# A minibinder against a bacterial GIY-YIG domain-containing protein

A loop tyrosine, cradled by the starting minibinder's first helix and its tail, stood out at the site on the target, a bacterial GIY-YIG domain-containing protein. All structures and changes in binding described here were computed, not measured.

Target sequence: MTGFVYILQSLKNKRYYIGSTSNISRRLEEHNAGESKYTNLTKPFDLVYFQKYDSLTKARQIEYKLKKLKSKIIIKKIIGEKYIKMDP

Starting binder: QSKEEIIEEIVEIARRLLRAGRATEEVLLRELSTVPGVRVMVFEGYDDNGNVEYIDVKLFFPGEEDYVEIDVYELLQ

Here is the predicted structure of the unmutated complex.
Amino acid sequence: MTGFVYILQSLKNKRYYIGSTSNISRRLEEHNAGESKYTNLTKPFDLVYFQKYDSLTKARQIEYKLKKLKSKIIIKKIIGEKYIKMDP
Amino acid sequence: QSKEEIIEEIVEIARRLLRAGRATEEVLLRELSTVPGVRVMVFEGYDDNGNVEYIDVKLFFPGEEDYVEIDVYELLQ
């Protein structure tokens, strides 16, 4: 099953959020609609980048690695270069 | 316990930790993982200088493909 890594930017607080999903359009809609009163408190979000992978498992591995880098500079570099250079 | 009730319990624990000045990645993971019916992952988000600027909590519910996402620092607004 195809997977995607995505980067959202909150238009409210300008923070970047990294996630992964099998369906990018549905996931973006969920983030912007607000599923409960406690989720998506910083909506609306802009989808600033995404990248396709062969599976959701691979996409989640990339998401985890990106989050573990703990670097906003790398997130900004990915957005500017339009490419995530790491493998699972 | 319903998904919404589990989320409310997660939020209440996170708020208590925030108010106590104890809301770190490690403490949140430990305390939130005590809630049955959900699997929790916690990640810190960083600013340009490498300082923690927010904490992201991901909630995985049985039978659901996508996780629920909560920005912990926004729970006090």

Each candidate carried substitutions in the incumbent, the best binder so far, and replaced it only when predicted to be better.

## p.Phe43Leu/p.Leu75Phe

With p.Phe43Leu/p.Leu75Phe, predicted binding went down. Binder Phe43, on the first strand, had rested against target Tyr64, Lys67 and Lys68, and binder Leu75 against the loop tyrosine, target Tyr38. The candidate could not be placed reliably, so the cause stayed uncertain.

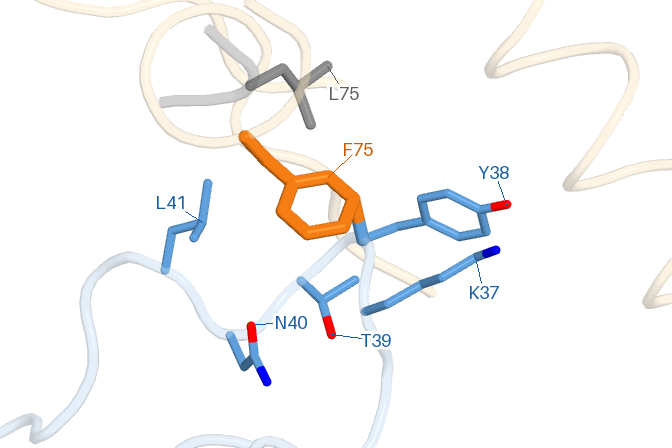
The p.Leu75Phe site, with the old side chain gray, the new one orange, and target residues including Tyr38 blue. Here and below, any dashes link polar atoms that lie close in one sampled model; the text counts only contacts that most of the models share.

## p.Lys3Val/p.Lys58Arg/p.Asp66Glu

Once p.Lys3Val/p.Lys58Arg/p.Asp66Glu was made, binding was expected to stay about level. Binder Arg58 reproduced the lysine's contacts, and Val3 lost only a glancing one. In the binder's loop, Glu66 added a salt bridge to target Arg27 without evident benefit.

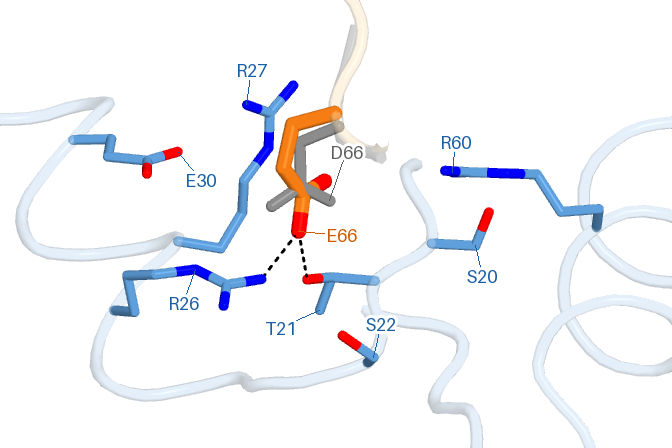
p.Asp66Glu beside target Thr21, Arg26 and Arg27.

## p.Glu4Gln/p.Glu69Asp

For p.Glu4Gln/p.Glu69Asp, predicted binding moved in neither direction. Binder position 4 remained peripheral, while position 69, on the third strand, traded packing against target His31 for a salt bridge to Arg27.

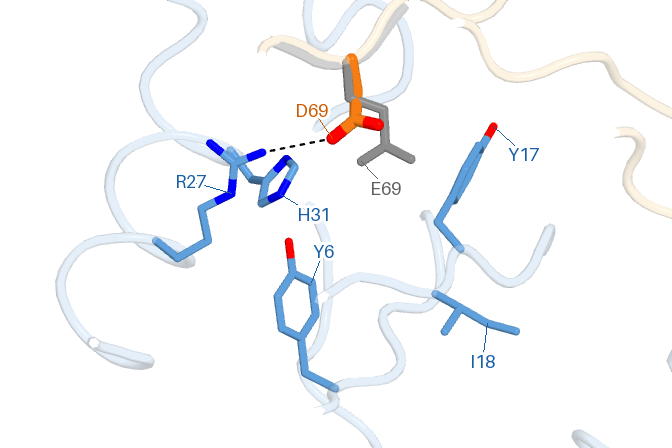
p.Glu69Asp near target Arg27 and His31.

## p.Glu4Phe/p.Glu65Leu/p.Asp66Asn

Against the target, p.Glu4Phe/p.Glu65Leu/p.Asp66Asn was predicted to perform worse than the incumbent. The binder's loop acids, Glu65 and Asp66, had both paired with target Arg26. Neutralizing them may have released an anchor, though no dependable model emerged to show it.

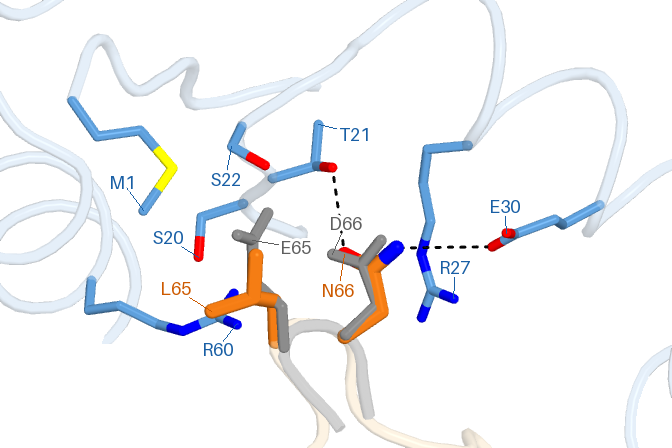
p.Glu65Leu/p.Asp66Asn with target Thr21, Ser22, Arg27 and Arg60.

## p.Lys58Glu/p.Asp71Glu

The computed verdict on p.Lys58Glu/p.Asp71Glu was a gain, and both substitutions were carried forward. On the binder's second strand, Lys58 had paired with target Glu63 and bonded to the Ile18 backbone, but sat near positive Lys67. Glu58 reversed the arrangement, pairing with target Lys67 while lying near negative Glu63. Binder Glu71 kept the aspartate's contacts with target Arg15 and Tyr17. Either the new pairing or the longer acid could have helped.

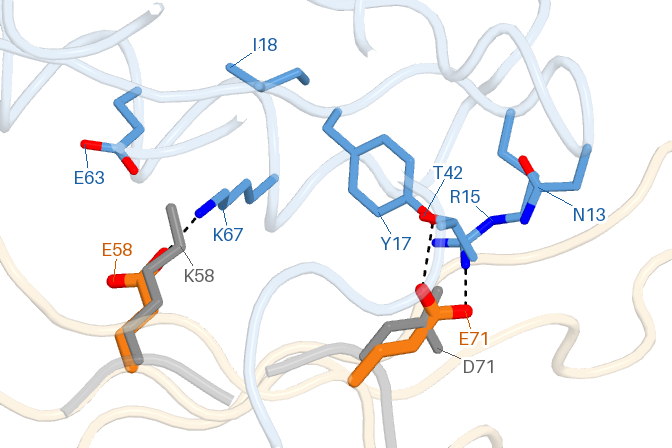
p.Lys58Glu/p.Asp71Glu among target Arg15, Tyr17, Glu63 and Lys67.

## p.Lys3Val/p.Leu29Lys

The predicted binding call for p.Lys3Val/p.Leu29Lys was no change. Both positions lay in binder helices: Lys3 had only grazed target Glu35, and neither replacement held a lasting contact.

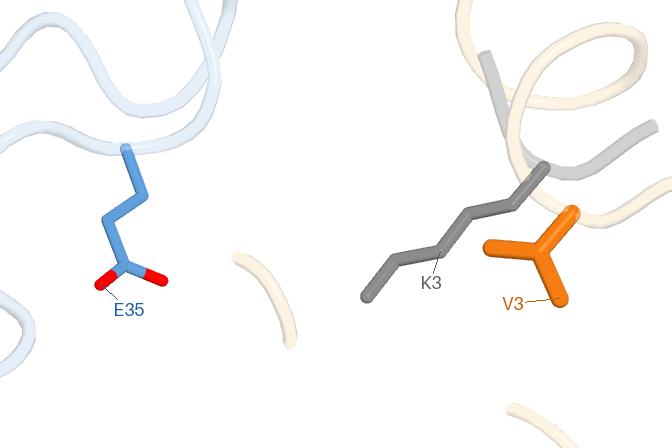
p.Lys3Val near target Glu35.

## p.Val11Ala/p.Met41Gln

With p.Val11Ala/p.Met41Gln, modelled binding stayed put. Binder Ala11 still reached target Tyr38, whereas Gln41 merely brushed target Tyr64, where methionine had packed. That packing therefore seemed dispensable.

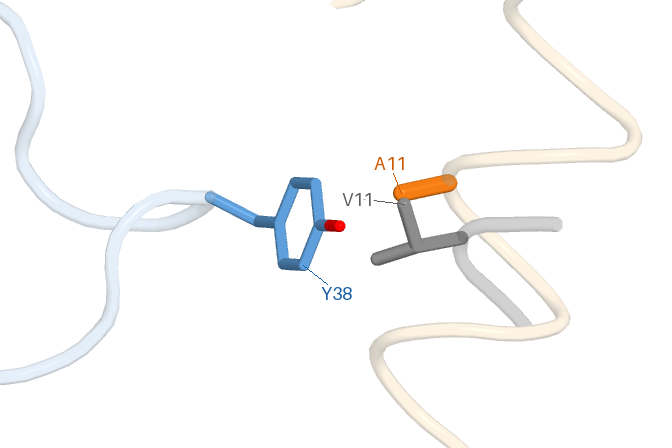
p.Val11Ala beside target Tyr38.

## p.Val68Ile/p.Glu69Ile/p.Glu71Met

Once p.Val68Ile/p.Glu69Ile/p.Glu71Met was introduced, binding was expected to increase, and this candidate became the incumbent. Binder Ile69 settled against target Tyr17, which the glutamate had hardly reached, and binder Tyr67 gained packing and a hydrogen bond there too. Binder Met71 gave up the salt bridge to target Arg15 to lie against Thr42 and Phe45, while binder position 68 stayed marginal. More nonpolar contact along the third strand plausibly helped, but no substitution was isolated.

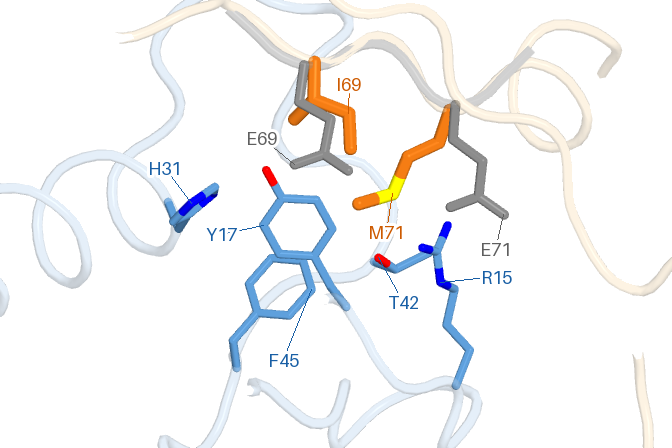
p.Glu69Ile/p.Glu71Met with target Tyr17, Thr42 and Phe45.

## p.Tyr46Gln/p.Asp56Trp

For p.Tyr46Gln/p.Asp56Trp, the predicted direction was steeply downward. Binder Tyr46 had leaned on target Lys70, and binder Asp56 by now paired with target Arg15. Replacing that small acid with a bulky ring may have disrupted the fit, but no trustworthy arrangement was found.

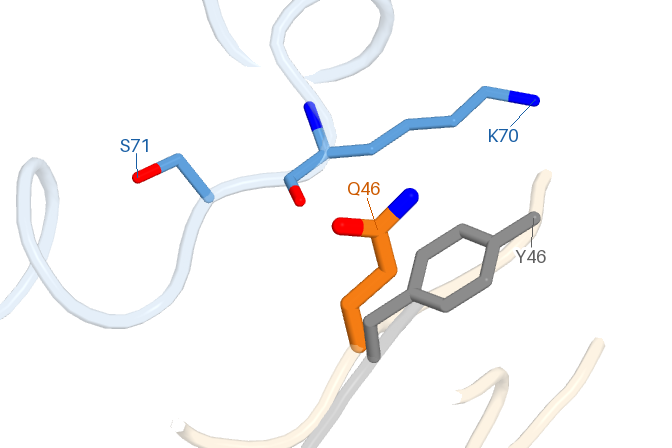
p.Tyr46Gln laid onto the earlier design's pose, near target Lys70 and Ser71.

## p.Glu25Asn/p.Tyr46Phe/p.Asp56Ala

Against the target, p.Glu25Asn/p.Tyr46Phe/p.Asp56Ala was predicted to fare worse than the incumbent. Binder Phe46 preserved the packing on target Lys70, but the other substitutions removed salt bridges to target Lys70 and Arg15. Binder Tyr67 also left target Tyr17. These losses seemed likelier causes than the missing hydroxyl.

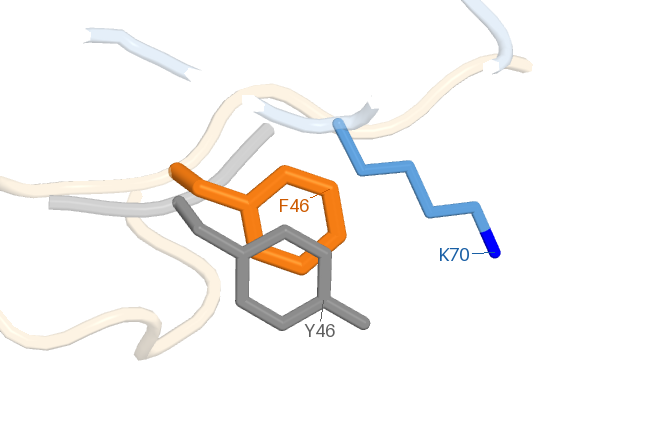
p.Tyr46Phe beside target Lys70.

## p.Glu58Lys/p.Ile68Val/p.Met71Asp

The computed verdict on p.Glu58Lys/p.Ile68Val/p.Met71Asp, all returns to starting residues, was a loss. Binder Lys58 and Asp71 recovered salt bridges to target Glu63 and Arg15, respectively. These apparently did not make up for the methionine's packing and binder Tyr67's lost contacts with target Tyr17 and Lys67.

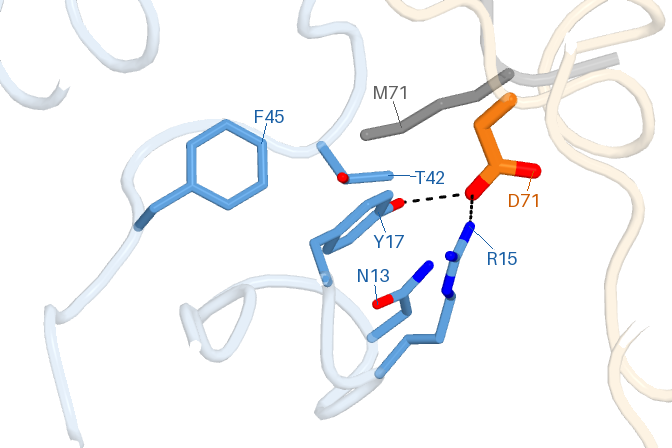
p.Met71Asp among target Arg15, Tyr17, Thr42 and Phe45.

## p.Glu53Trp/p.Tyr54Phe/p.Glu58Lys

The predicted binding call for p.Glu53Trp/p.Tyr54Phe/p.Glu58Lys was a large loss. Binder Glu53 and Glu58 had paired with target Lys72 and Lys67, and binder Tyr54 had rested on target Arg15. Stripping negative charge from a strand facing these basic residues was a plausible cause, although the candidate's placement was unresolved.

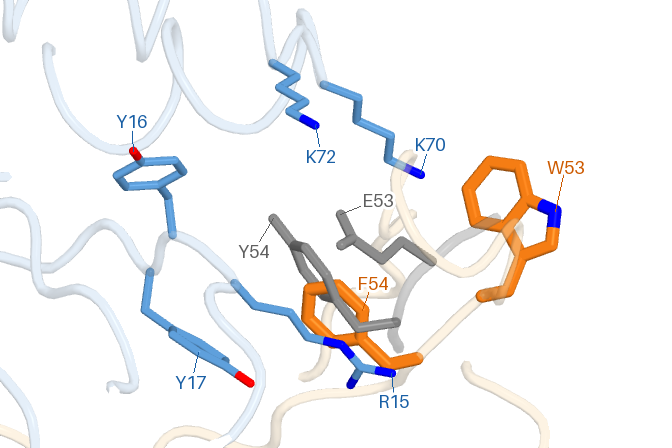
p.Glu53Trp/p.Tyr54Phe near target Arg15 and Lys72.

## p.Tyr54Asp/p.Asp56Met

With p.Tyr54Asp/p.Asp56Met, predicted binding fell. Binder Asp54 took over the salt bridge to target Arg15 and hydrogen-bonded to Tyr17, while binder Met56 made little contact. Binder Tyr67 and Ile69 both lost their hold on target Tyr17, suggesting that moving the acid preserved charge pairing at the expense of packing.

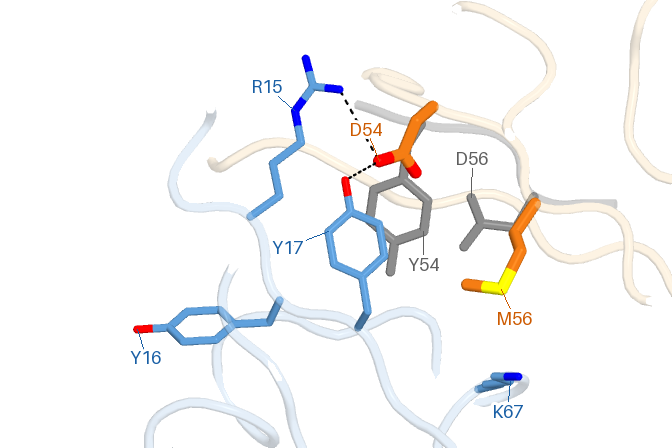
p.Tyr54Asp/p.Asp56Met with target Arg15, Tyr17 and Lys67.

## p.Asp56Tyr/p.Asp66Gln/p.Glu74Met

Once p.Asp56Tyr/p.Asp66Gln/p.Glu74Met was made, binding was expected to decrease sharply. Binder Asp56 had paired with target Arg15, and binder Asp66 with target Arg26 and Arg60. Binder Glu74 had lain against target Leu41 and Thr42. Without a reliable complex, blaming the lost acids remained an inference.

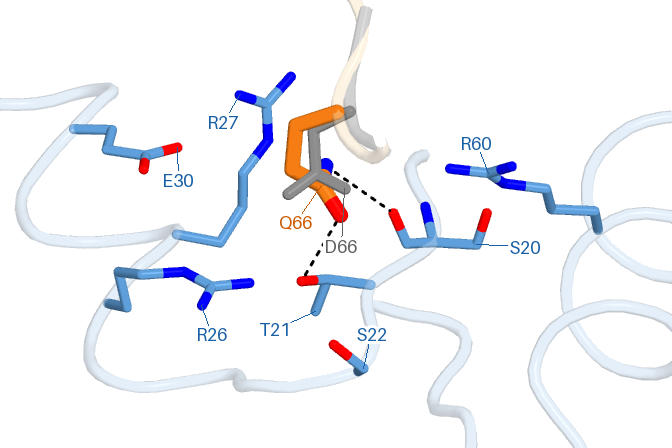
p.Asp66Gln among target Arg26, Arg27 and Arg60.

## p.Ile69Thr/p.Leu75Phe

For p.Ile69Thr/p.Leu75Phe, the predicted direction was flat. Binder Thr69, branched like isoleucine, stayed against target Tyr17 and added a hydrogen bond. Binder Phe75 still met target Tyr38, hinting that p.Phe43Leu had been the costly half of the first candidate.

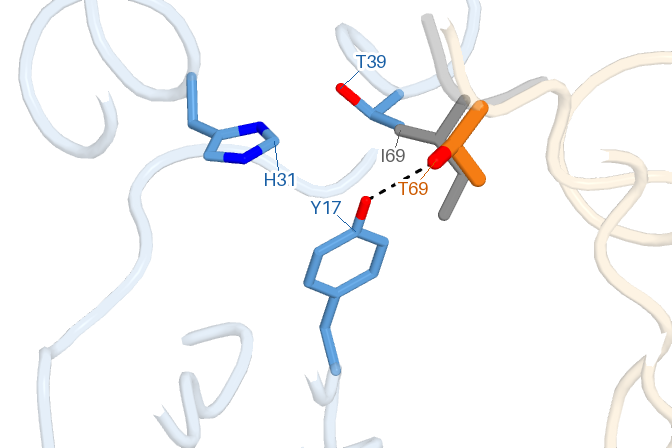
p.Ile69Thr beside target Tyr17, His31 and Thr39.

## p.Glu8Leu/p.Met41Trp/p.Asp56Trp

Against the target, p.Glu8Leu/p.Met41Trp/p.Asp56Trp was predicted to perform far worse than the incumbent. Binder Glu8 and Met41 had touched target Tyr38 and Tyr64, respectively, and the acid at binder position 56 was again removed. Tryptophans on neighboring strands may have crowded the interface, but the model was too uncertain to tell.

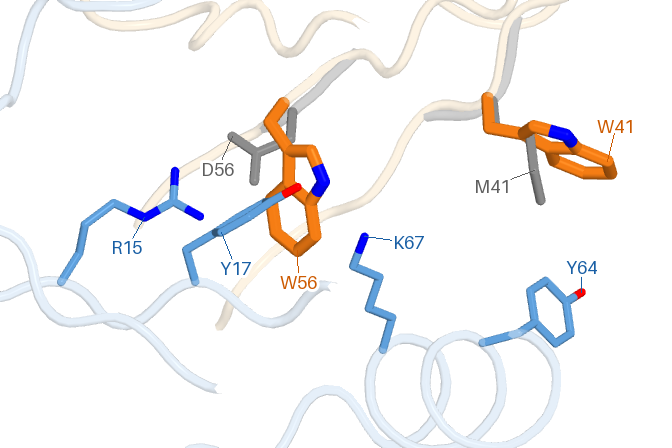
p.Met41Trp/p.Asp56Trp laid onto the earlier design's pose, near target Arg15 and Tyr64.

## p.Met41Arg/p.Met71Glu

The computed verdict on p.Met41Arg/p.Met71Glu was a gain, and both were kept. Binder Arg41 exchanged packing on target Tyr64 for a salt bridge to Glu63, despite nearby Lys67. This perhaps eased the repulsion between target Glu63 and binder Glu58.

Binder Glu71 regained target Arg15 and hydrogen-bonded to the backbone of Leu41 and Thr42 and to the Thr42 side chain. Alongside it, binder Ile69 formed a backbone hydrogen bond with target Asn40, and binder Ile68 closed onto target Glu35 and Thr39. The third strand appeared better seated, though neither substitution was tested alone.

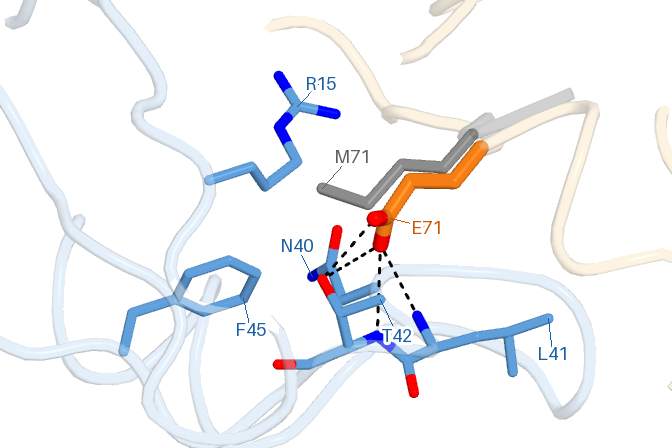
p.Met71Glu with target Arg15, Leu41 and Thr42.

## p.Ile69Asp/p.Glu71Asp

The predicted binding call for p.Ile69Asp/p.Glu71Asp was a loss. Binder Asp69 paired with target Arg27 but abandoned Tyr17 and Asn40. Binder Asp71 held target Arg15 yet lost the bonds to Leu41 and Thr42, probably being too short to span both sites.

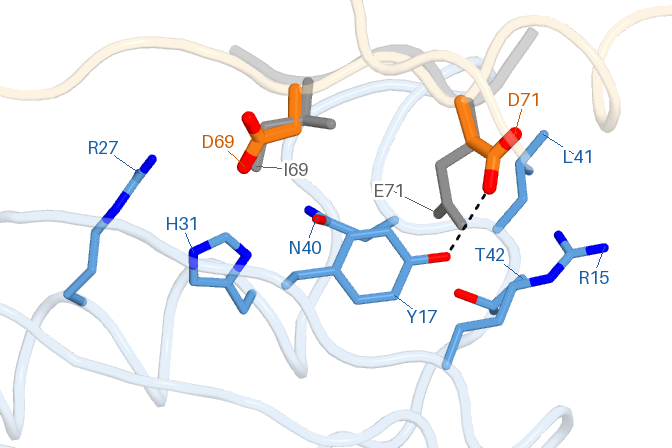
p.Ile69Asp/p.Glu71Asp among target Arg15, Tyr17, Arg27 and Thr42.

## p.Val11Ile/p.Phe43Tyr/p.Ile69Leu

With p.Val11Ile/p.Phe43Tyr/p.Ile69Leu, modelled binding went down. Binder Ile11 and Leu69 retained their predecessors' contacts, but Tyr43 kept only target Lys67, losing Tyr64 and Lys68. The added hydroxyl may have suited that patch poorly, although binder Asp48 and Tyr67 also lost polar contacts.

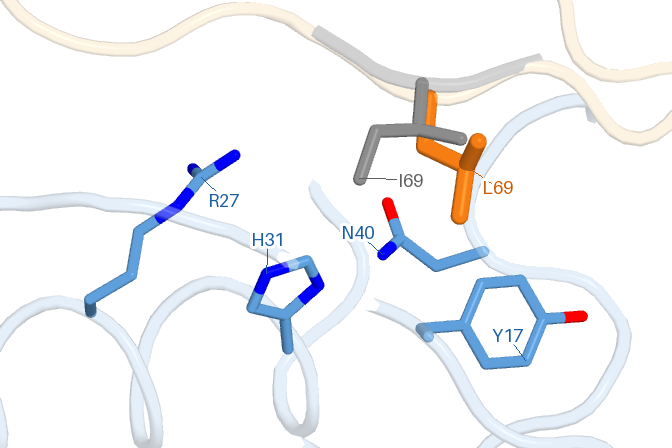
p.Ile69Leu near target Tyr17 and Asn40.

## The final design: p.Met41Arg/p.Lys58Glu/p.Val68Ile/p.Glu69Ile/p.Asp71Glu

The best design was the incumbent established by p.Met41Arg/p.Met71Glu. It was predicted to bind far better than the start, with a confidently modelled interface.

Final binder: QSKEEIIEEIVEIARRLLRAGRATEEVLLRELSTVPGVRVRVFEGYDDNGNVEYIDVELFFPGEEDYIIIEVYELLQ

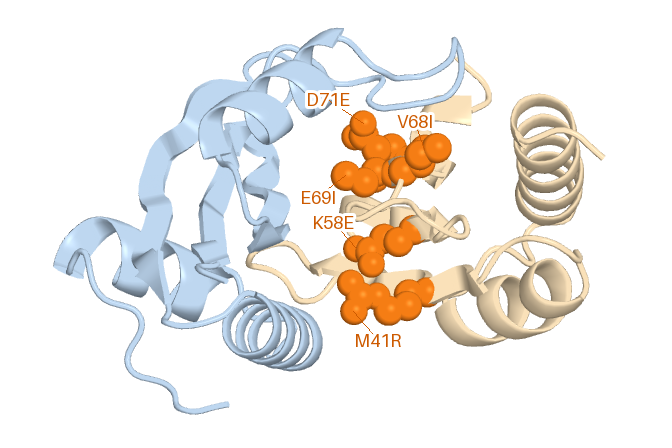
The final complex, with the target pale blue, the binder pale orange, and side chains that differ from the start as orange spheres.

## What the target wanted from a binder

The predictions favored binder acids facing the target's basic residues: Asp56 and Glu71 toward Arg15, Glu58 toward Lys67, Glu53 toward Lys72, and Glu65 and Asp66 toward Arg26. Binder Arg41 supplied the opposite charge for target Glu63. At binder position 71, the longer glutamate and methionine both featured in gains.

For packing, they favored binder Phe43 against target Tyr64, Lys67 and Lys68, and binder Tyr67 with isoleucine or threonine at 69 against target Tyr17. Binder positions 11 and 75, around target Tyr38, tolerated modest nonpolar changes.

They disfavored replacing binder Asp56, especially with an aromatic residue, as well as neutralizing the loop acids, altering Phe43, or returning to aspartate at 71. Because every candidate combined substitutions, each of these preferences remained an inference.